Nanobody variants against an AbiEi antitoxin C-terminal domain-containing protein

The target was an AbiEi antitoxin C-terminal domain-containing protein from Geodermatophilaceae, and the sequence used may represent one domain of it. The site lay along a strand near the N-terminus and took in a neighbouring helix and nearby loops.

Target sequence: MTRSADRPTILIETNGHTLATAEVRPTDVAGVVHTDLHVESGHLPAGTGARLVDAVLAHPDVDHADRILATMPLGDVEMLERVRERCGEVEAHAAGATKLVEARVKHQVPTPR

Starting nanobody (VHH, 120 residues): QVQLVESGGGLVQAGGSLRLSCAASGFSVSPHRQAWYRQAPGKQRELVAAIDPGGTLTYADFVKGRFTISRGNAKNTVYLQMNSLSVEDTAVYYCATHVPLSPDVYLVYWGQGTQVTVSS

Predicted complex (target, then binder):
Amino acid sequence: MTRSADRPTILIETNGHTLATAEVRPTDVAGVVHTDLHVESGHLPAGTGARLVDAVLAHPDVDHADRILATMPLGDVEMLERVRERCGEVEAHAAGATKLVEARVKHQVPTPR
Amino acid sequence: QVQLVESGGGLVQAGGSLRLSCAASGFSVSPHRQAWYRQAPGKQRELVAAIDPGGTLTYADFVKGRFTISRGNAKNTVYLQMNSLSVEDTAVYYCATHVPLSPDVYLVYWGQGTQVTVSS
Repeated sequence: MTRSADRPTILIETNGHTLATAEVRPTDVAGVVHTDLHVESGHLPAGTGARLVDAVLAHPDVDHADRILATMPLGDVEMLERVRERCGEVEAHAAGATKLVEARVKHQVPTPR
Repeated sequence: QVQLVESGGGLVQAGGSLRLSCAASGFSVSPHRQAWYRQAPGKQRELVAAIDPGGTLTYADFVKGRFTISRGNAKNTVYLQMNSLSVEDTAVYYCATHVPLSPDVYLVYWGQGTQVTVSS
């Protein structure tokens, strides 16, 4: 089992204050990862949600995944819009106080190994 | 592999002191921002203290001069000296290393945490 020290999280932090975070977790399905996106303050600069999505897509475990299963705040339009811009086959639905978003990760052409 | 191992937590009476240690392996602590975070049950993880590569220190407002972050010279270890502890300091304390992706955006590698419990 991968330990938390081997699986980094994503942090957006300004002047010692956390603005947003995300975690990426494995699933039982090869090529599919969970990601949990959080926005910590109601006074966040515009664009913080999109920056969080971009960081998730740059995460080492997402870079090699086929699909993400993301949770994000129900009312956050910016994160969902960014997923739609960066990913394919995007489906979203409410799940309690959060929104579940399923999306296909778009990858650049693989480099030779 | 990046590995961070915290130690030094435990049960302490209010007003007491603890010294937390975070031993790093698989990388050197000096070129990265090192930080301590804490998380109490039902609360979000919050920054306690940080030390930047150039030595600049950051402390959360609630620390109020009671805690000191430092780095050990050749020991590749980060410390948190915690004095004048109160019940409100009870939490799991995590060591963290920040690897920048872009301005203000980091990949953060975490230790497994060490429990600090302050009783009255």

Every structure and every statement about binding here came from computation, with no experimental measurement behind it.

In the starting model, the binder's CDR3 ran alongside the target strand like an added strand of a sheet. Binder D104, Y106 and V108 made backbone-to-backbone hydrogen bonds with target E13, L11 and T9, respectively. The alternating binder residues supplied packing, with V105 against target I12, L107 against P8 and P60, and Y109 against P8. Outside CDR3, binder R33 formed a salt bridge with target E13, and framework W110 hydrogen-bonded to target T9. Each trial was built on and compared with the best design so far, called the parent.

Trial 1 made the swap Y109M in CDR3, where the tyrosine had rested against target P8. Predicted affinity decreased, and the swap was dropped. Methionine still reached P8, so the difference probably lay in the quality of the contact. A flat aromatic ring stacks well on proline, and a flexible chain may have been a poor substitute.

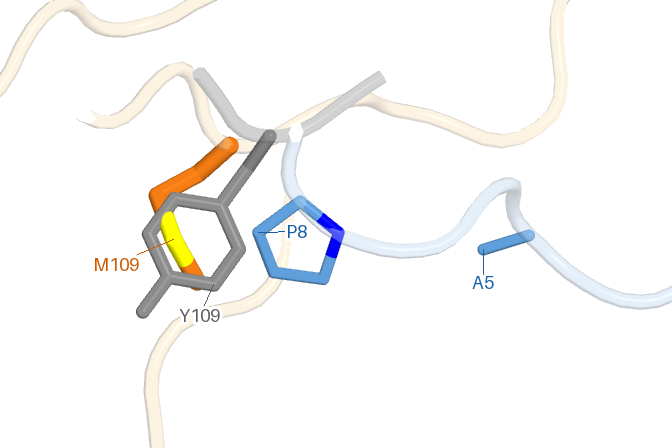
Y109M near target A5 and P8, with the old side chain in gray, the new one in orange and target residues in blue. Dashes in these pictures mark polar contacts in a single prediction; a bond that most other predictions lack is treated as absent in the text.

Trial 2 tested L107I at the CDR3 leucine that touched target P8 and P60. Predicted affinity was essentially unchanged, and the parent stayed. The isoleucine leaned on target H59 instead, which suggested that in this setting one patch of packing had been traded for another of similar worth.

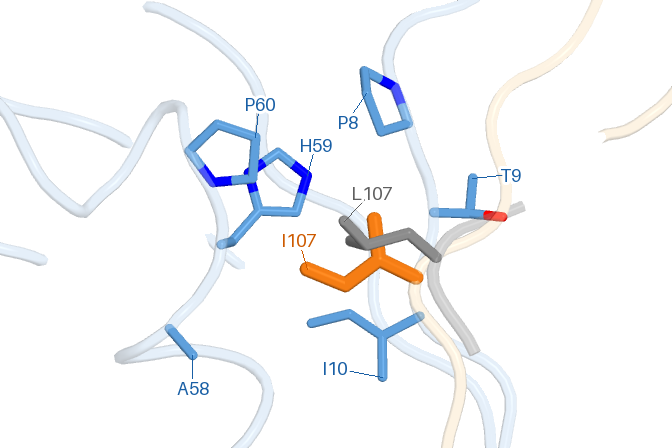
L107I with target P8, I10, H59 and P60.

Trial 3 combined Y106R and Y109L. The first tyrosine had paired through its backbone with target L11, and the second had covered target P8. The result was a large predicted loss. The variant could not be placed reliably on the target, so there were no new contacts to read. Removing both aromatic rings may have undermined the CDR3 strand, but the cost could not be divided between the swaps.

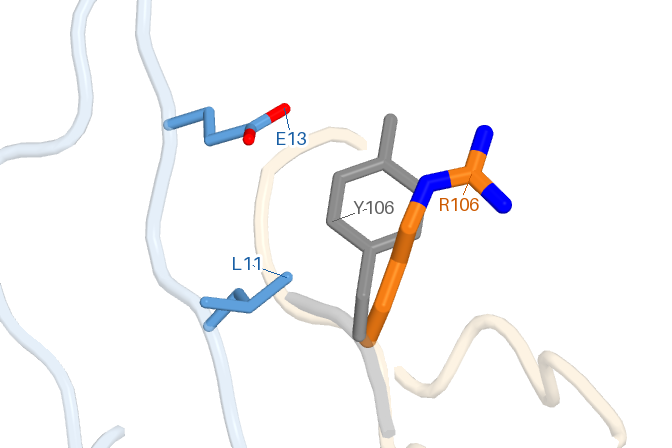
Y106R beside target L11 and E13.

Trial 4 introduced D104H and V105D. Binder D104 had hydrogen-bonded to target T14 and the backbone of E13, while V105 sat against target I12. This variant was expected to be a much weaker binder, and its position on the target was uncertain. A carboxylate facing the nonpolar I12 would be costly to strip of water, though the histidine may also have disturbed the bond to T14.

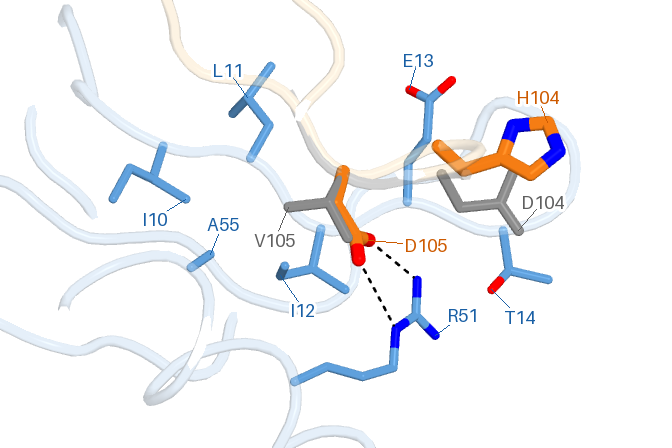
D104H and V105D among target I12, E13, T14 and R51.

Trial 5 changed only the valine that contacted target I12, with V105Y. Predicted affinity decreased sharply, and no dependable model of the complex emerged. The valine lay between the target strand and the helix carrying R51 and A55, a space that was probably too tight for a tyrosine ring.

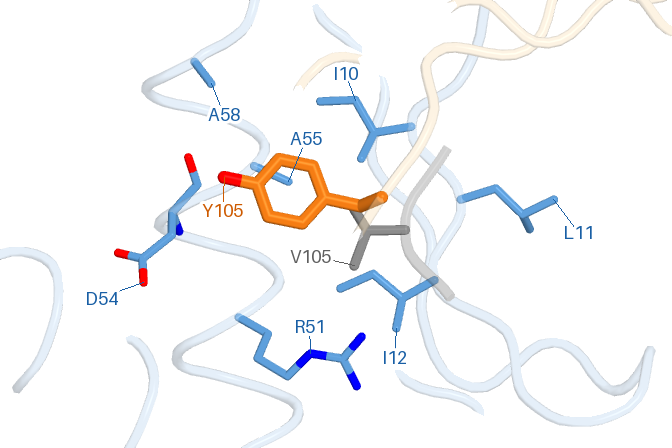
V105Y with target I10, I12, R51 and A55.

Trial 6 paired R33Q in CDR1 with V108Y in CDR3. The arginine had formed the salt bridge to target E13, and the valine had bonded to the backbone of target T9 while its side chain met L11. A large predicted loss followed, with no trustworthy binding geometry. The missing charge, crowding near L11, or both could have been responsible.

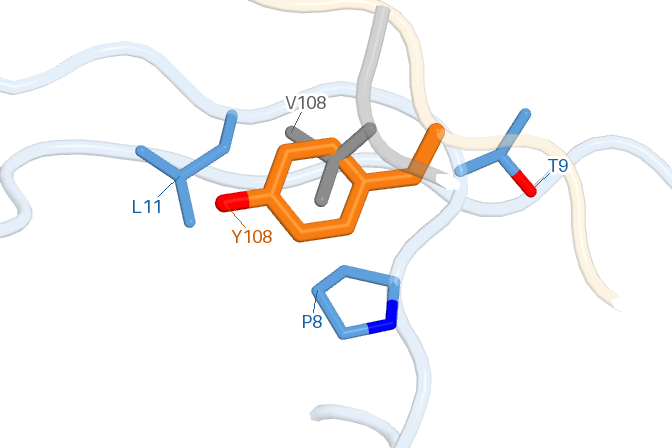
V108Y next to target P8, T9 and L11.

Trial 7 made H32Y in CDR1 and G54D in CDR2. Neither original residue had kept up a contact with the target. The variant was expected to be a stronger binder and became the parent, carrying both swaps forward. The new side chains made no lasting target contact either, although binder L107 added packing against target H59. The contacts did not clearly explain the gain. An indirect effect on loop shape was possible, and neither swap could be credited alone.

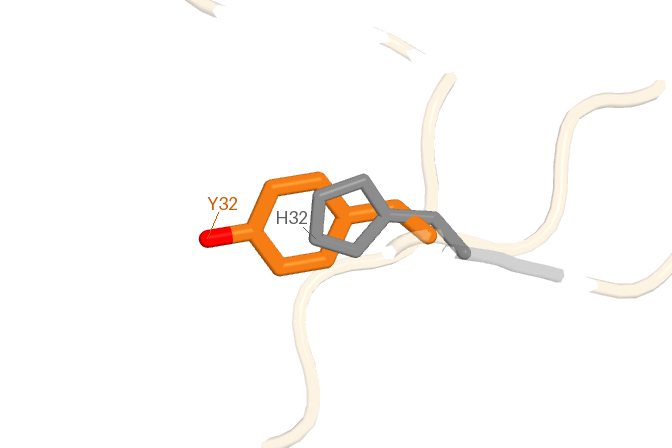
H32Y, with no target residue close enough to be drawn.

Trial 8 applied V105Q and Y109A, replacing the side chains that lay against target I12 and P8. Predicted affinity decreased greatly, and the model did not settle on a credible complex. Glutamine brought a polar amide to a nonpolar contact and alanine offered little surface to the proline, so packing may have suffered at both places.

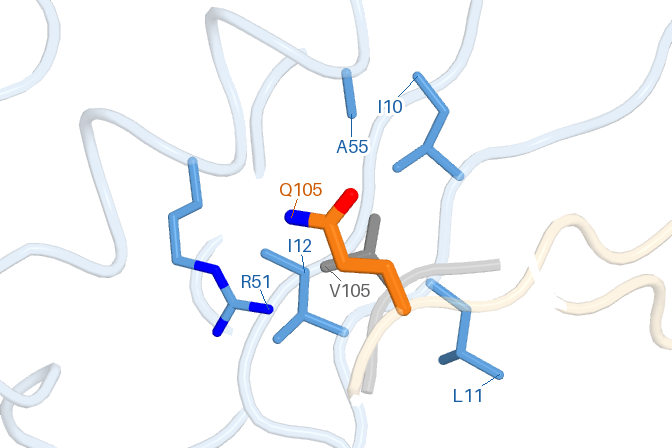
V105Q, laid onto the earlier design's pose, near target I10, I12, R51 and A55.

Trial 9 put V105P at the position facing target I12. This was a large predicted loss, again without a reliable placement. Proline is close to valine in size, but it restricts the backbone and lacks an amide hydrogen. It probably distorted the stretch between binder D104 and Y106, both of which paired with the target strand.

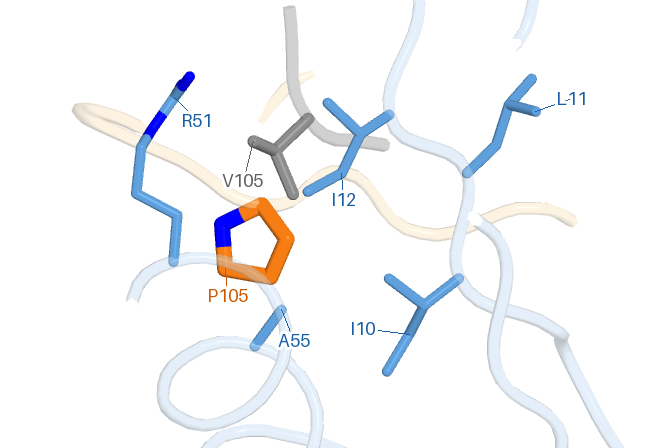
V105P, superimposed on the earlier design's pose, with target I10, L11, I12 and A55.

Trial 10 joined D104E with L107G. The aspartate had engaged target E13 and T14, and the leucine had nestled among target P8, H59 and P60. Predicted affinity decreased. E104 kept the hydrogen bonds and added a salt bridge to target R51, while G107 only grazed target T9. The binder shifted, bringing its framework Q39 and R45 to target D6 and A5, and losing the contacts of its Y109 with P8 and W110 with T9. The new polar contacts apparently did not repay the lost packing, though the swaps were not tested separately.

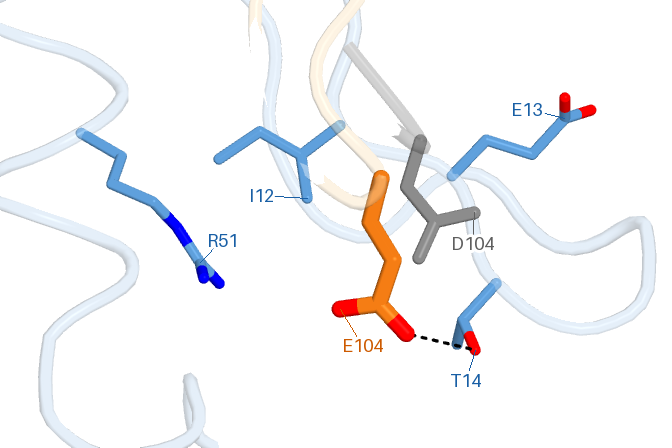
D104E with target I12, E13, T14 and R51.

Trial 11 made D104V and Y106L at residues whose backbones paired with target E13 and L11, with D104 also bonding to target T14. The variant was expected to be a far weaker binder, and no convincing bound arrangement was found. Valine and leucine can both make the same backbone bonds in principle, which suggested that at least one of the original side chains mattered.

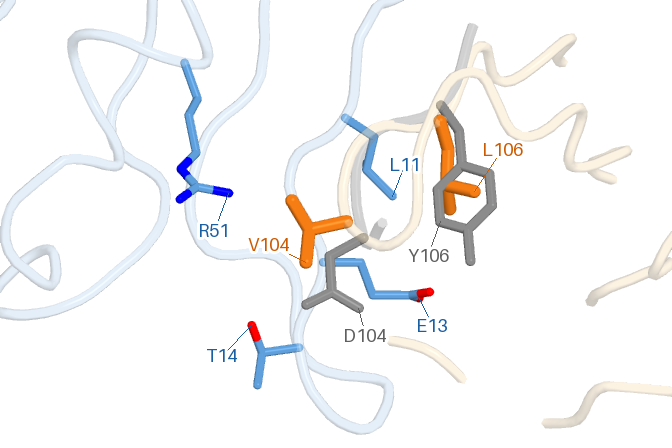
D104V and Y106L alongside target L11, E13, T14 and R51.

Trial 12 repeated L107I, now on the parent carrying Y32 and D54, in which the leucine reached target P8, H59 and P60. This time the swap gave a predicted loss. Isoleucine only brushed target P8, T9, I10 and P60, and binder D104 lost its hydrogen bond to target T14. Branching close to the backbone may have fitted less well once leucine could reach H59 too, leaving isoleucine nothing to offer in trade.

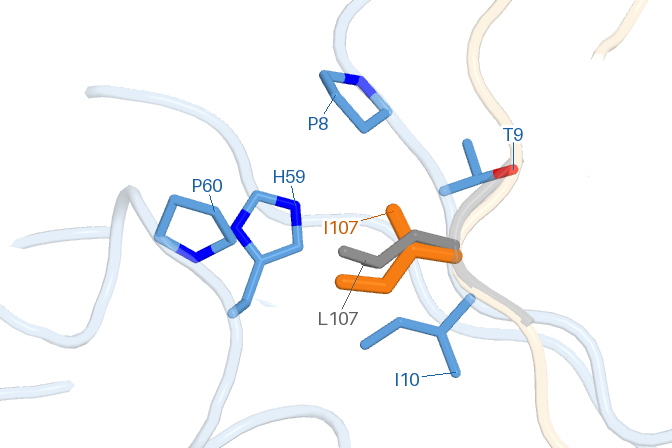
L107I among target P8, T9, I10, H59 and P60.

Trial 13 tested Y106W with Y109K, changing the tyrosines opposite target L11 and P8. Predicted affinity decreased steeply. W106 retained the backbone bond, but K109 had no stable partner. Binder L101 moved from target A55 to I10, and D104 lost its packing on E13 and its bond to T14, while framework W110 and Q112 picked up target D6 and A5. Uncovering P8 probably contributed, in line with trial 1, and the larger ring at 106 may have added to the cost.

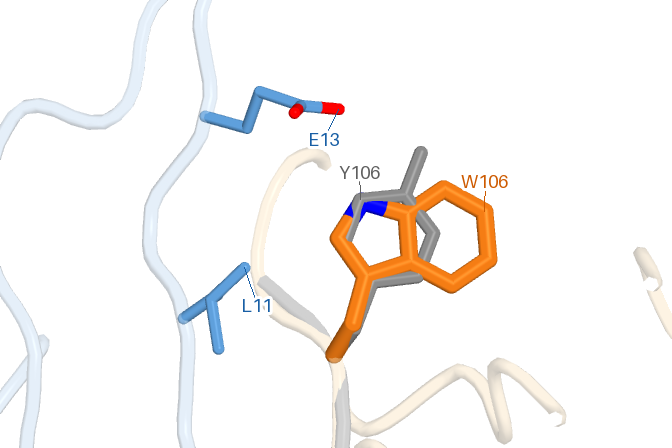
Y106W near target L11 and E13.

Trial 14 made H98L near the start of CDR3, where the histidine had only a glancing contact with target L11. Predicted affinity increased, and the variant became the parent, with L98 joining Y32 and D54. Leucine touched L11 just as lightly, but binder framework Y37 gained a hydrogen bond to target E13. The benefit was perhaps indirect, with a nonpolar side chain letting nearby binder residues settle better against the strand.

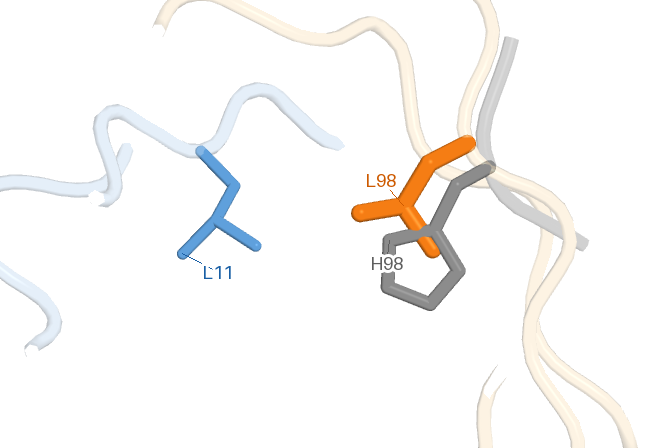
H98L beside target L11.

Trial 15 introduced Y106K alone, at the residue whose backbone paired with target L11. It produced a large predicted loss even though that pairing survived. Binder D104 formed a salt bridge with target R51 but let go of T14, and the backbone of binder P103 lost its bond to R51. The tyrosine ring may have helped hold the loop in shape, a role that its direct target contact would not reveal.

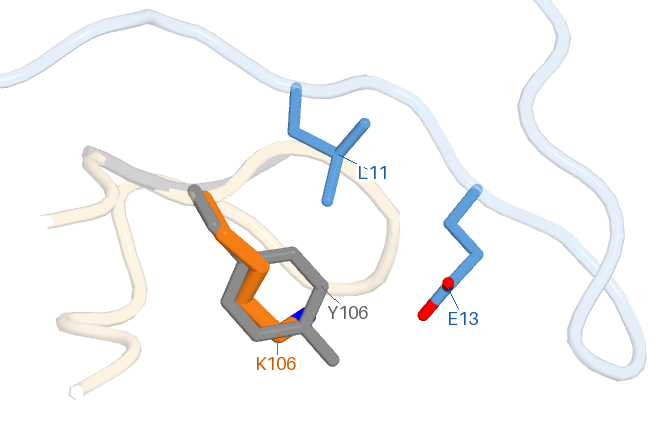
Y106K with target L11 and E13.

Trial 16 combined L101F and V108I in CDR3. The leucine had leaned on A55 of the target helix, and the valine had bonded to target T9 and touched L11. The variant was expected to be a much weaker binder. I108 kept the valine's contacts, whereas F101 lay on target A58 instead. Binder Y37, D104 and L107 lost their respective links to target E13, T14 and H59. Extra bulk at either position may have nudged the interface out of its close fit.

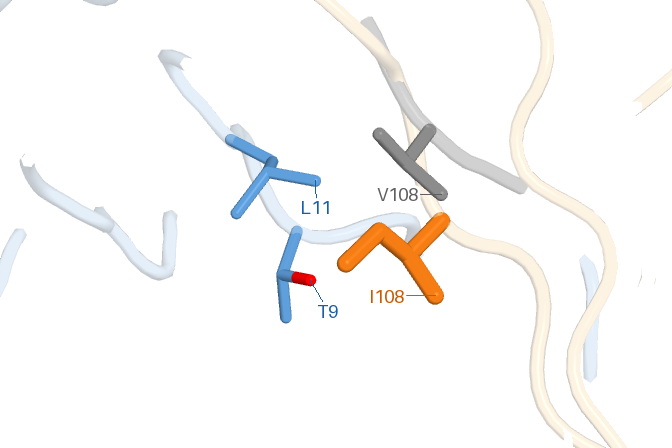
V108I next to target T9 and L11.

Trial 17 made R33N and V105I. In this parent the arginine only skimmed target E13, and the valine still met target I12. Predicted affinity decreased. N33 had no persistent contact, while I105 kept I12 and also reached target R51. The loss was milder than in the other trials that changed V105, consistent with isoleucine resembling valine, but it could have come from either the added bulk or the removed charge.

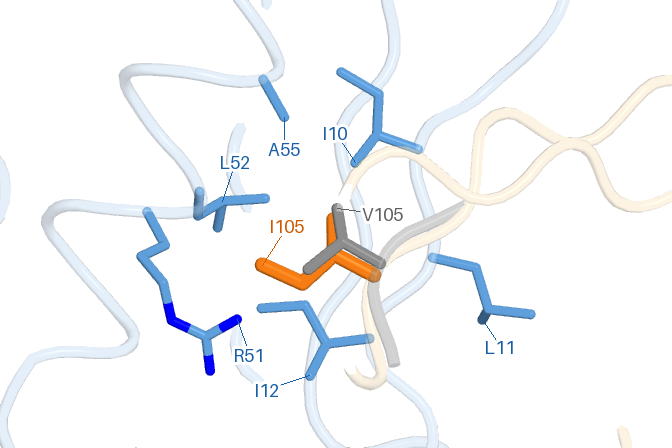
V105I among target I10, I12, R51 and A55.

Trial 18 placed Y106I at the tyrosine paired with the backbone of target L11. The outcome was a large predicted loss. Isoleucine preserved that bond and added packing on target E13. As with lysine, binder D104 turned from target T14 to a salt bridge with R51, and P103 lost its bond to R51. Binder L101 also left target A55. Similar disruption from a charged and a nonpolar replacement pointed to the missing tyrosine as the likely cause.

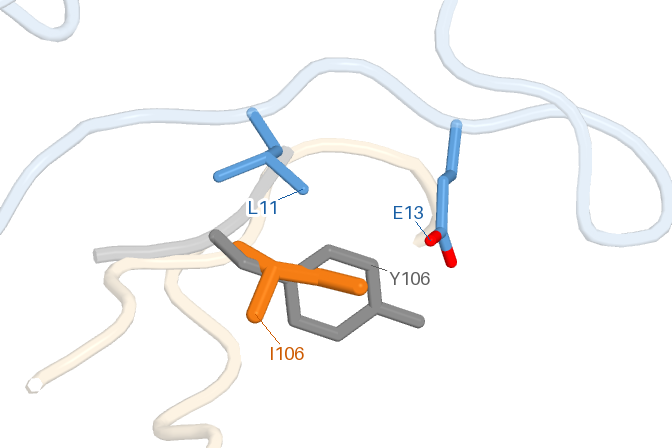
Y106I beside target L11 and E13.

The best design overall was the trial 14 variant, carrying H32Y, G54D and H98L. It was expected to be a much stronger binder than the start, and its interface was modelled with confidence.

Final sequence: QVQLVESGGGLVQAGGSLRLSCAASGFSVSPYRQAWYRQAPGKQRELVAAIDPDGTLTYADFVKGRFTISRGNAKNTVYLQMNSLSVEDTAVYYCATLVPLSPDVYLVYWGQGTQVTVSS

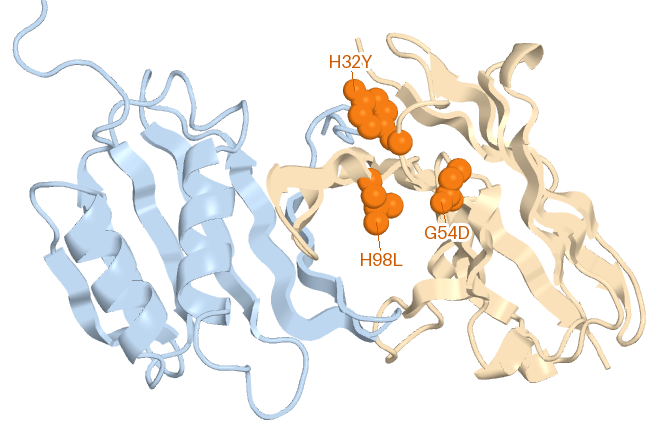
The whole final complex, with the target in pale blue, the binder in pale orange and the side chains that differ from the start as orange spheres.

For this target, the predictions favored a CDR3 that paired with the target strand, through the backbones of binder D104, Y106 and V108 opposite target E13, L11 and T9. Along that stretch they favored a compact nonpolar valine at 105 against target I12, leucine at 107 against P8, H59 and P60, and an aromatic ring at 109 over P8. Tyrosine was preferred at 106, apparently for supporting the loop. Aspartate at 104, bonded to target T14, and valine at 108, against L11, also stayed, although they were only ever changed alongside other residues.

Around this core, binder L101 and P103 met the target helix at A55 and R51, and framework Y37, Q44 and W110 hydrogen-bonded to target E13, E40 and T9. The predicted gains came from positions with little or no direct contact, namely leucine at 98 and the pair Y32 and D54. The predictions argued against a large ring or proline at 105, and probably a polar group there. They also went against replacing either strand tyrosine, trimming or rebranching L107, and enlarging 101 and 108 together. A new salt bridge to target R51 never made up for disturbing the fit along the strand.